Scientist: The target is histidinol dehydrogenase from Alphaproteobacteria, possibly just one domain: MFQLTSFEEIAGVTHGIEVLNPSLVARIRRAADQLNRHEIAAHLADAIIEAADAAHVRSFEEAQFGEASADAVVDCEYHDELAAAWSLVAAEHQLVSPDLLFGLDGLVH

The starting nanobody, numbered sequentially along its chain, is: QVQLVESGGGLVQAGGSLRLSCAASGFSSNPRITAWYRQAPGKEREWVAAIVLFGFLIKYADSVKGRFTISRDNAKNTVYLQMNSLKPEDTAVYYCYVYSGSTYWGQGTQVTVSA

In silico complex, binder last:
């Protein structure tokens, strides 16, 4: 089971994404308001899986072709932002554990 | 469970052709990466050809460009490597590779190209 902690307790920065697109966040909040907690968790899990898949494709291209294609880079950026937005909304619905954000480097809350 | 089974390897004279197949059981969707690798005795496994980005990016190693063609038949869940103008230096065990959430390798099929 994947759990994320609140971004407010870490400098408000998802890795490599400092400011989320407000339109994207608003759209995901509206979608989440129509969902139960299991459905929100599923969307977050899917977003994280898609981001990991995009990262794997980018890494494969870099390793085998010497560089990543523009499409692979854009795909990574899109899915990273989507995963970050669902993480934020999941935190607002109390699906995010502080331990995930504060578990980096062994922090205890 | 996904299983990958290669076939089509064998012995062929230089200048000849072979078509390798990689049939997937449990292969239910368009994978993000499908590739062929090869390994000659005493050498590192090397990439040969790949289909990436849902089939729209196809790339080849320089040593096989113009001679080898990778393709996929989604209806049969099968990936092919058409190898033309074969050279003795193409002699290797050829491996099918698929990435779809996880990495999968086939068992390998021997290709031997005699002078």
């Amino acid at each position: 089971m994947f759990q994320l902690t609140s971004f407010e307790e870490i400098a408000g920065v998802t890795h490599g994404i400092e400011v989320l697109n407000p339109s994207l966040v608003a759209r995901i909040r509206r979608a989440a308001d129509q969902l139960n907690r299991h459905e929100i968790a599923a969307h977050l899990a899917d977003a994280i899986i898609e981001a990991a898949d995009a990262a794997h494709v980018r890494s494969f291209e870099e390793a085998q072709f010497g560089e990543a294609s523009a499409d692979a880079v854009v795909d990574c950026e899109y899915h990273d932002e989507l995963a970050a937005a669902w993480s934020l909304v999941a935190a607002e619905h109390q699906l995010v554990s502080p331990d995930l954000l504060f578990g980096l480097d062994g922090l205890v809350h | 469970q996904v299983q990958l089974v290669e076939s089509g390897g064998g012995l062929v004279q230089a200048g000849g052709s072979l078509r390798l197949s990689c049939a997937a059981s449990g292969f239910s969707s368009n994978p993000r990466i499908t590739a062929w690798y090869r390994q000659a005795p005493g050498k590192e496994r090397e990439w040969v050809a790949a289909i990436v980005l849902f089939g729209f990016l196809i790339k080849y190693a320089d040593s096989v460009k113009g001679r080898f063609t990778i393709s996929r038949d989604n209806a049969k869940n099968t990936v092919y490597l058409q190898m033309n103008s074969l050279k003795p230096e193409d002699t290797a065990v050829y491996y099918c590779y698929v990435y779809s959430g996880s990495t999968y390798w086939g068992q390998g099929t021997q290709v031997t190209v005699s002078a």

Colleague: All structures and outcomes here are computed predictions rather than measurements.

Scientist: The first step pairs Phe54Val in the binder's CDR2 with Tyr99Phe in CDR3. Phe54 has no stable contact, while Tyr99 lies against the target's Asp53 and His56 and hydrogen-bonds to Asp53. What happens?

Colleague: The design ranks far higher and becomes the reference. Val54 packs against the target's Asp71, Ala72 and Asp75. Phe99 gives up the hydrogen bond but keeps its neighbours and adds the target's Val57, while the binder's Arg32 loses a salt bridge to Asp75. Better packing may outweigh the lost polar contacts, though neither mutation can be credited alone.

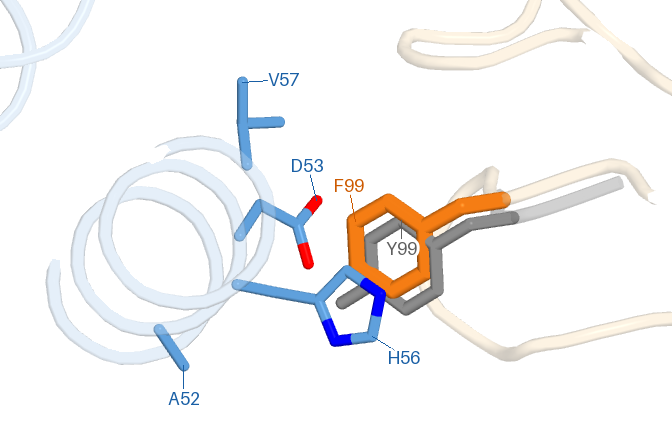
Tyr99Phe beside the target's Asp53, His56 and Val57, with the old side chain gray, the new one orange and target residues blue. These views use one predicted model apiece and draw its polar contacts as dashes; only those that persist from model to model count as bonds in the text.

Scientist: What about Tyr97His with Gly101Phe, both in CDR3? Tyr97 hydrogen-bonds to the target's His56 and rests on Phe60, and Gly101 only grazes Asp53.

Colleague: The pair is predicted to be strongly deleterious, and the variant has no reliable placement on the target. The shorter histidine may fail to bridge His56 and Phe60, or a rigid, nonpolar ring may be unwelcome near Asp53. Either mutation could be responsible.

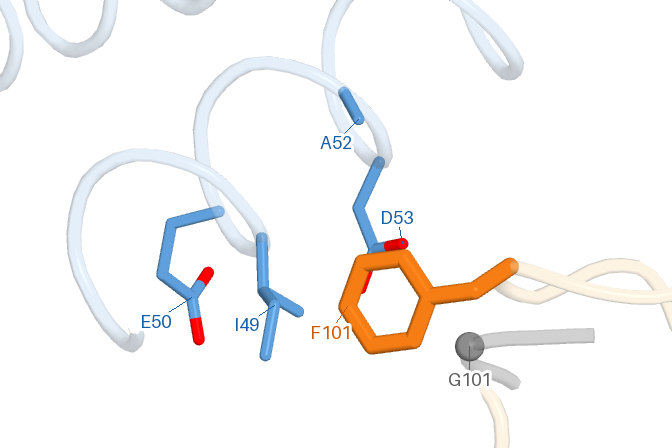
Gly101Phe, overlaid on the earlier design's pose, near the target's Ile49, Glu50 and Asp53.

Scientist: Back on the reference, Phe99 lies across the target's Asp53, His56 and Val57. How does Phe99Leu fare?

Colleague: It ranks far lower, with no trustworthy binding pose. Leucine is also hydrophobic, so that property alone seems insufficient. A broad, flat ring probably covers this stretch of helix in a way a branched side chain cannot.

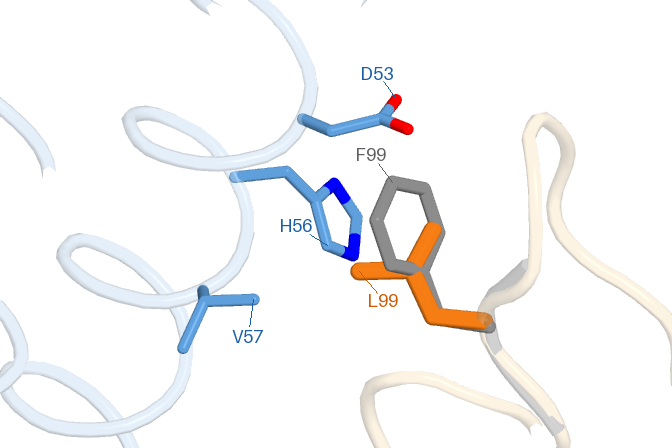
Phe99Leu, superimposed on the earlier design's pose, with the target's Asp53, His56 and Val57.

Scientist: And Gly101Arg, replacing the glycine that just brushes the target's Asp53?

Colleague: That is predicted to boost binding, and it joins Val54 and Phe99 in the new reference. Arg101 forms salt bridges with the target's Glu50 and Asp53 and packs against Ile49 and Asp53. Arginine likely suits this acidic patch because its long stem can lie along the helix while its positive tip reaches the carboxylates.

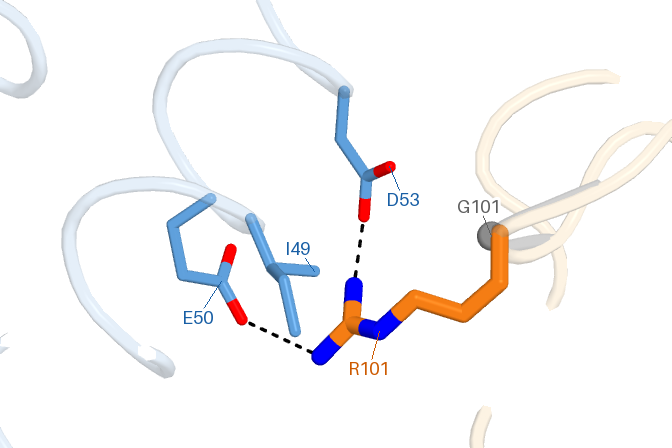
Gly101Arg with the target's Ile49, Glu50 and Asp53.

Scientist: In CDR2, Val52 sits against the target's Phe60 and Phe65. What does Val52Ile do?

Colleague: It is predicted to be neutral, so valine stays. Isoleucine meets the same phenylalanines. Both side chains are branched and nonpolar, and the extra carbon apparently fits without adding anything useful.

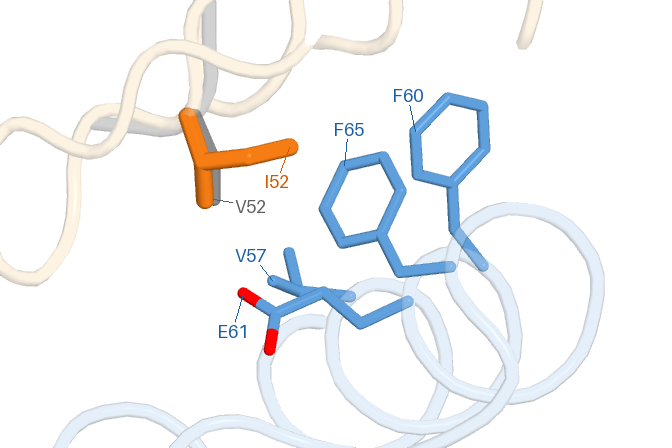
Val52Ile near the target's Val57, Phe60, Glu61 and Phe65.

Scientist: Suppose Val52Ile comes with Arg32Lys in CDR1. Val52 has those aromatic partners, and Arg32 now forms a salt bridge with the target's Glu50 and leans on Val57.

Colleague: The design ranks about level, and neither mutation is kept. Lys32 pairs with Glu50 and Asp53 but leaves Val57, while Ile52 retains its partners. Elsewhere, the binder's Val54 loses Ala72, Phe99 loses Val57, and Arg101 loses its bridge to Glu50. Keeping a positive charge at position 32 may be what lets the interface absorb this reshuffling.

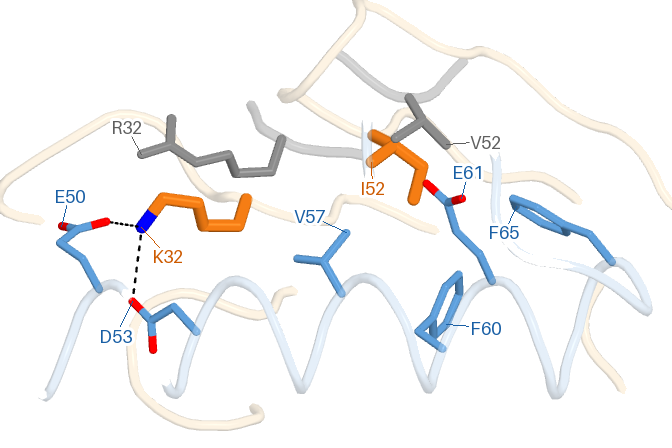
Arg32Lys and Val52Ile among the target's Glu50, Asp53, Val57, Phe60 and Phe65.

Scientist: Ser102 in CDR3 has no lasting contact with the target. What comes of Ser102Arg?

Colleague: The modelled interface is essentially unchanged, and serine remains. Arg102 finds no steady partner either. Even on an acidic target, an added positive charge seems to need a carboxylate within reach.

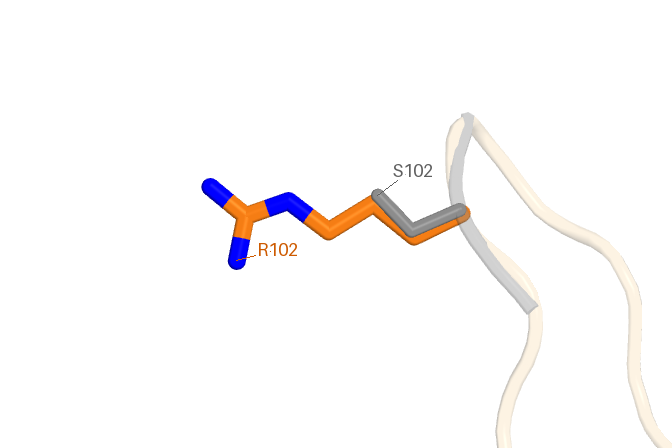
Ser102Arg, with no target residue close enough to be drawn.

Scientist: Its neighbour Thr103 makes only glancing contact with the target's His56. How about Thr103Glu?

Colleague: It ranks much the same and is not carried forward. The longer glutamate does pack against His56, but this contact is probably too peripheral to matter.

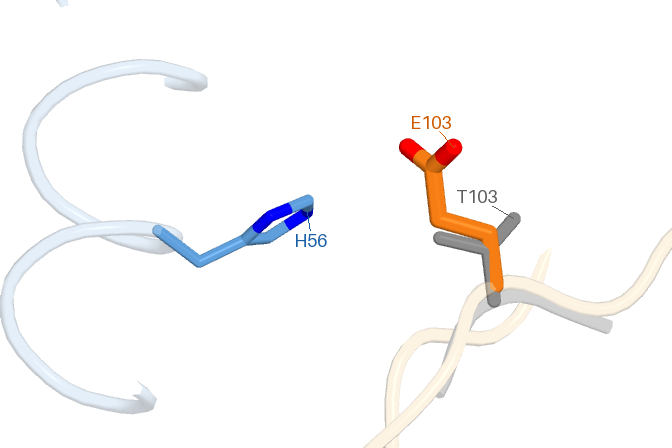
Thr103Glu next to the target's His56.

Scientist: Ile33 in CDR1 rests on the target's Val57 and Phe60. What is the prediction for Ile33Thr?

Colleague: It is predicted to diminish binding sharply, and no dependable pose emerges. Threonine keeps the branched shape but is smaller and carries a hydroxyl. That plausibly leaves a hydrophobic patch poorly covered and puts a polar group where it has no good partner.

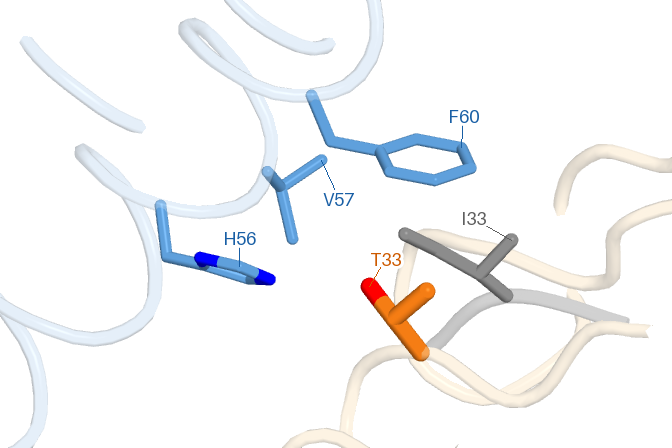
Ile33Thr with the target's His56, Val57 and Phe60.

Scientist: What if Val52Ile and Thr103Glu are combined? The valine lies on the target's Phe60 and Phe65, and the threonine skims His56.

Colleague: Together they are predicted to be neutral, as each is alone, so the reference stands. Ile52 keeps both phenylalanines and Glu103 packs on His56. The binder's Arg101 stops packing against Asp53, with no evident net cost.

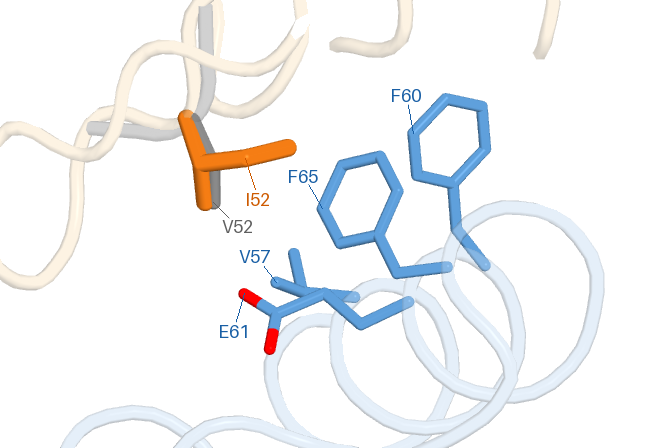
Val52Ile alongside the target's Val57, Phe60, Glu61 and Phe65.

Scientist: Asn30 in CDR1 makes no consistent target contact. Does Asn30Ser change anything?

Colleague: The ranking hardly moves, and asparagine stays. Serine does not engage the target either, so this is presumably a swap of small polar residues outside the interface.

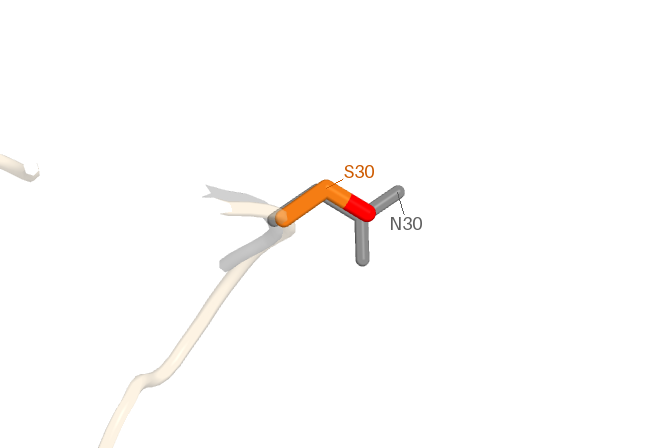
Asn30Ser, with no target residue near enough to show.

Scientist: Gly55 in CDR2 sits in faint contact with the target's Asp71. What happens with Gly55Asp?

Colleague: The modelled interface deteriorates, so it is dropped. Asp55 presses against Asp71 and brings its negative charge close to both that residue and the target's Glu61. Repulsion may contribute, but so may simply adding a side chain where there was none.

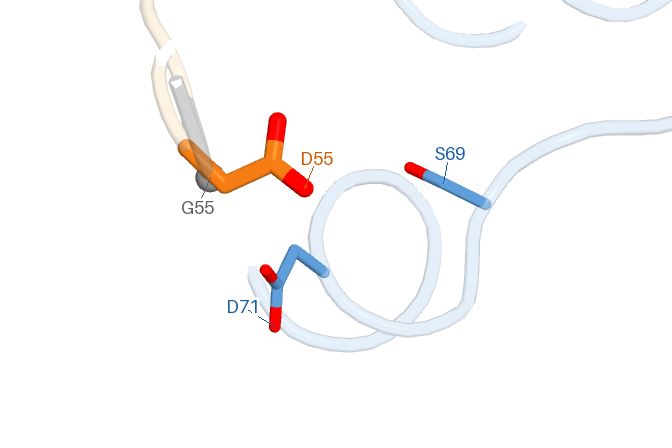
Gly55Asp near the target's Ser69 and Asp71.

Scientist: And Gly55Leu, an uncharged replacement for the same glycine beside Asp71?

Colleague: It ranks far lower than the reference, a larger drop than with aspartate. Leu55 packs on Asp71, while the binder's Val54 loses Ala72 and Phe99 loses Val57. Charge therefore cannot be the whole explanation at this position. Glycine probably provides clearance, or a backbone shape that the loop needs.

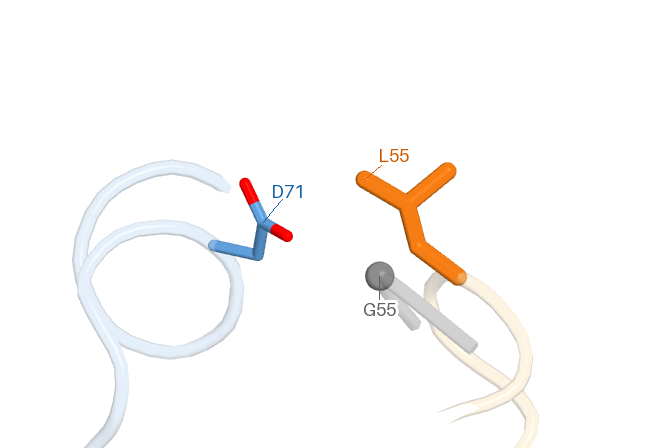
Gly55Leu beside the target's Asp71.

Scientist: Consider Arg32Lys with Thr103Glu. Arg32 pairs with the target's Glu50 and touches Val57, while Thr103 is just within reach of His56.

Colleague: The combination is predicted to be neutral and is not adopted. Lys32 bridges to Glu50 and Asp53, Glu103 meets His56, and the binder's Arg101 no longer packs on Asp53. Again, lysine appears able to stand in for arginine.

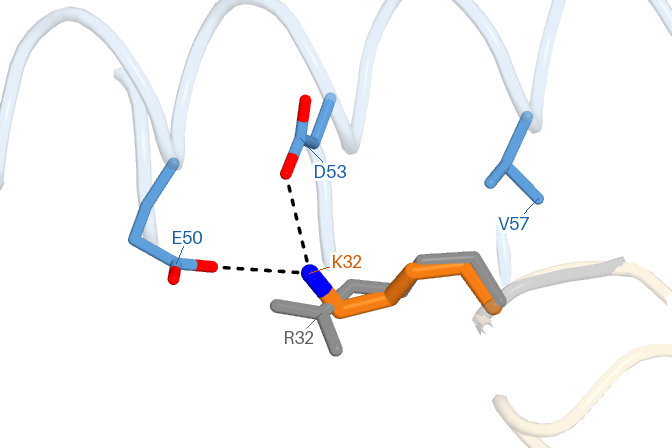
Arg32Lys with the target's Glu50, Asp53 and Val57.

Scientist: How does Arg32Tyr do, replacing that same arginine at the target's Glu50 and Val57?

Colleague: It is predicted to be severely deleterious, leaving the nanobody without a credible pose. Tyrosine cannot form a salt bridge, and its ring is much less adaptable. Since the lysine variants hold their rank, the position likely needs a flexible, positively charged side chain.

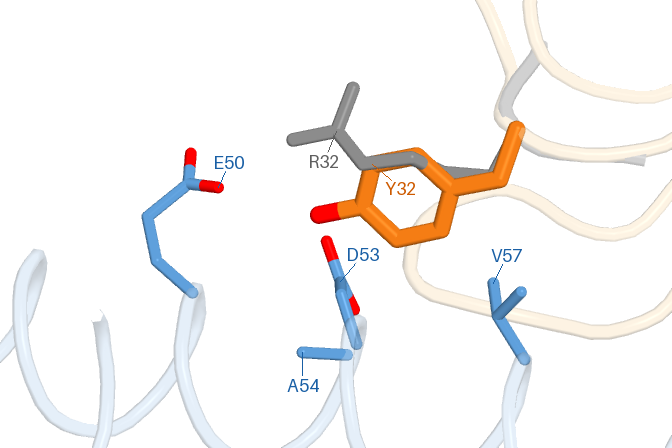
Arg32Tyr, placed on the earlier design's pose, near the target's Glu50, Asp53 and Val57.

Scientist: What about Val52Ile with Ser100Ala? Val52 contacts the target's Phe60 and Phe65, and Ser100 in CDR3 has no regular partner.

Colleague: The design ranks on a par with the reference, which is retained. Ile52 keeps the same contacts, Ala100 gains none, and the binder's Phe99 loses Val57. The serine hydroxyl seems dispensable.

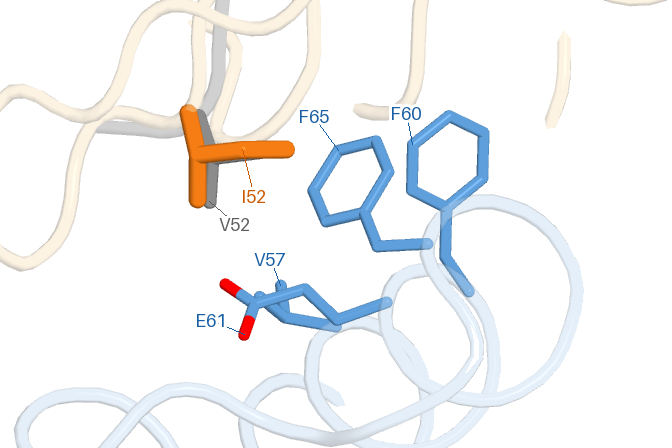
Val52Ile facing the target's Val57, Phe60, Glu61 and Phe65.

Scientist: Which design is best overall?

Colleague: The one carrying Phe54Val, Tyr99Phe and Gly101Arg. It ranks far higher than the start, though its predicted interface is only moderately confident. Its sequence is: QVQLVESGGGLVQAGGSLRLSCAASGFSSNPRITAWYRQAPGKEREWVAAIVLVGFLIKYADSVKGRFTISRDNAKNTVYLQMNSLKPEDTAVYYCYVFSRSTYWGQGTQVTVSA

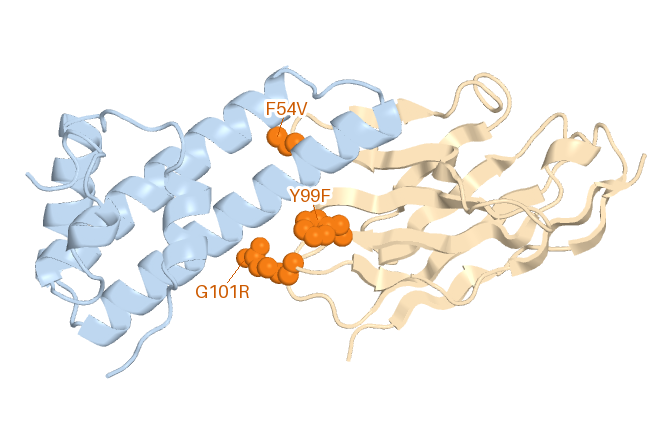
The whole final complex, with the target pale blue, the binder pale orange and the side chains that differ from the start as orange spheres.

Scientist: So what does this target want from a binder?

Colleague: The predictions favor nonpolar packing on its helical surface, with positive charge at the acidic edge. The target's Val57, Phe60 and Phe65 are covered by the binder's Ile33, Ala50 and either valine or isoleucine at 52. The binder's Trp47, Leu57 and Lys59 also pack on Phe65, although none is varied here.

In CDR3, the predictions favor an aromatic ring at 99, over the target's Asp53, His56 and Val57. Tyr97 links His56 and Phe60, and Val54 in CDR2 rests on Asp71, Ala72 and Asp75, but neither position is tested alone. The target's Glu50 and Asp53 call for arginine or lysine at binder position 32 and arginine at 101.

The changes to avoid are threonine at 33, leucine at 99, tyrosine at 32, and acidic or bulky replacements for Gly55. Those tried at 30, 100, 102 and 103 make little predicted difference. Added charge appears to pay off where it can reach an oppositely charged partner on the target.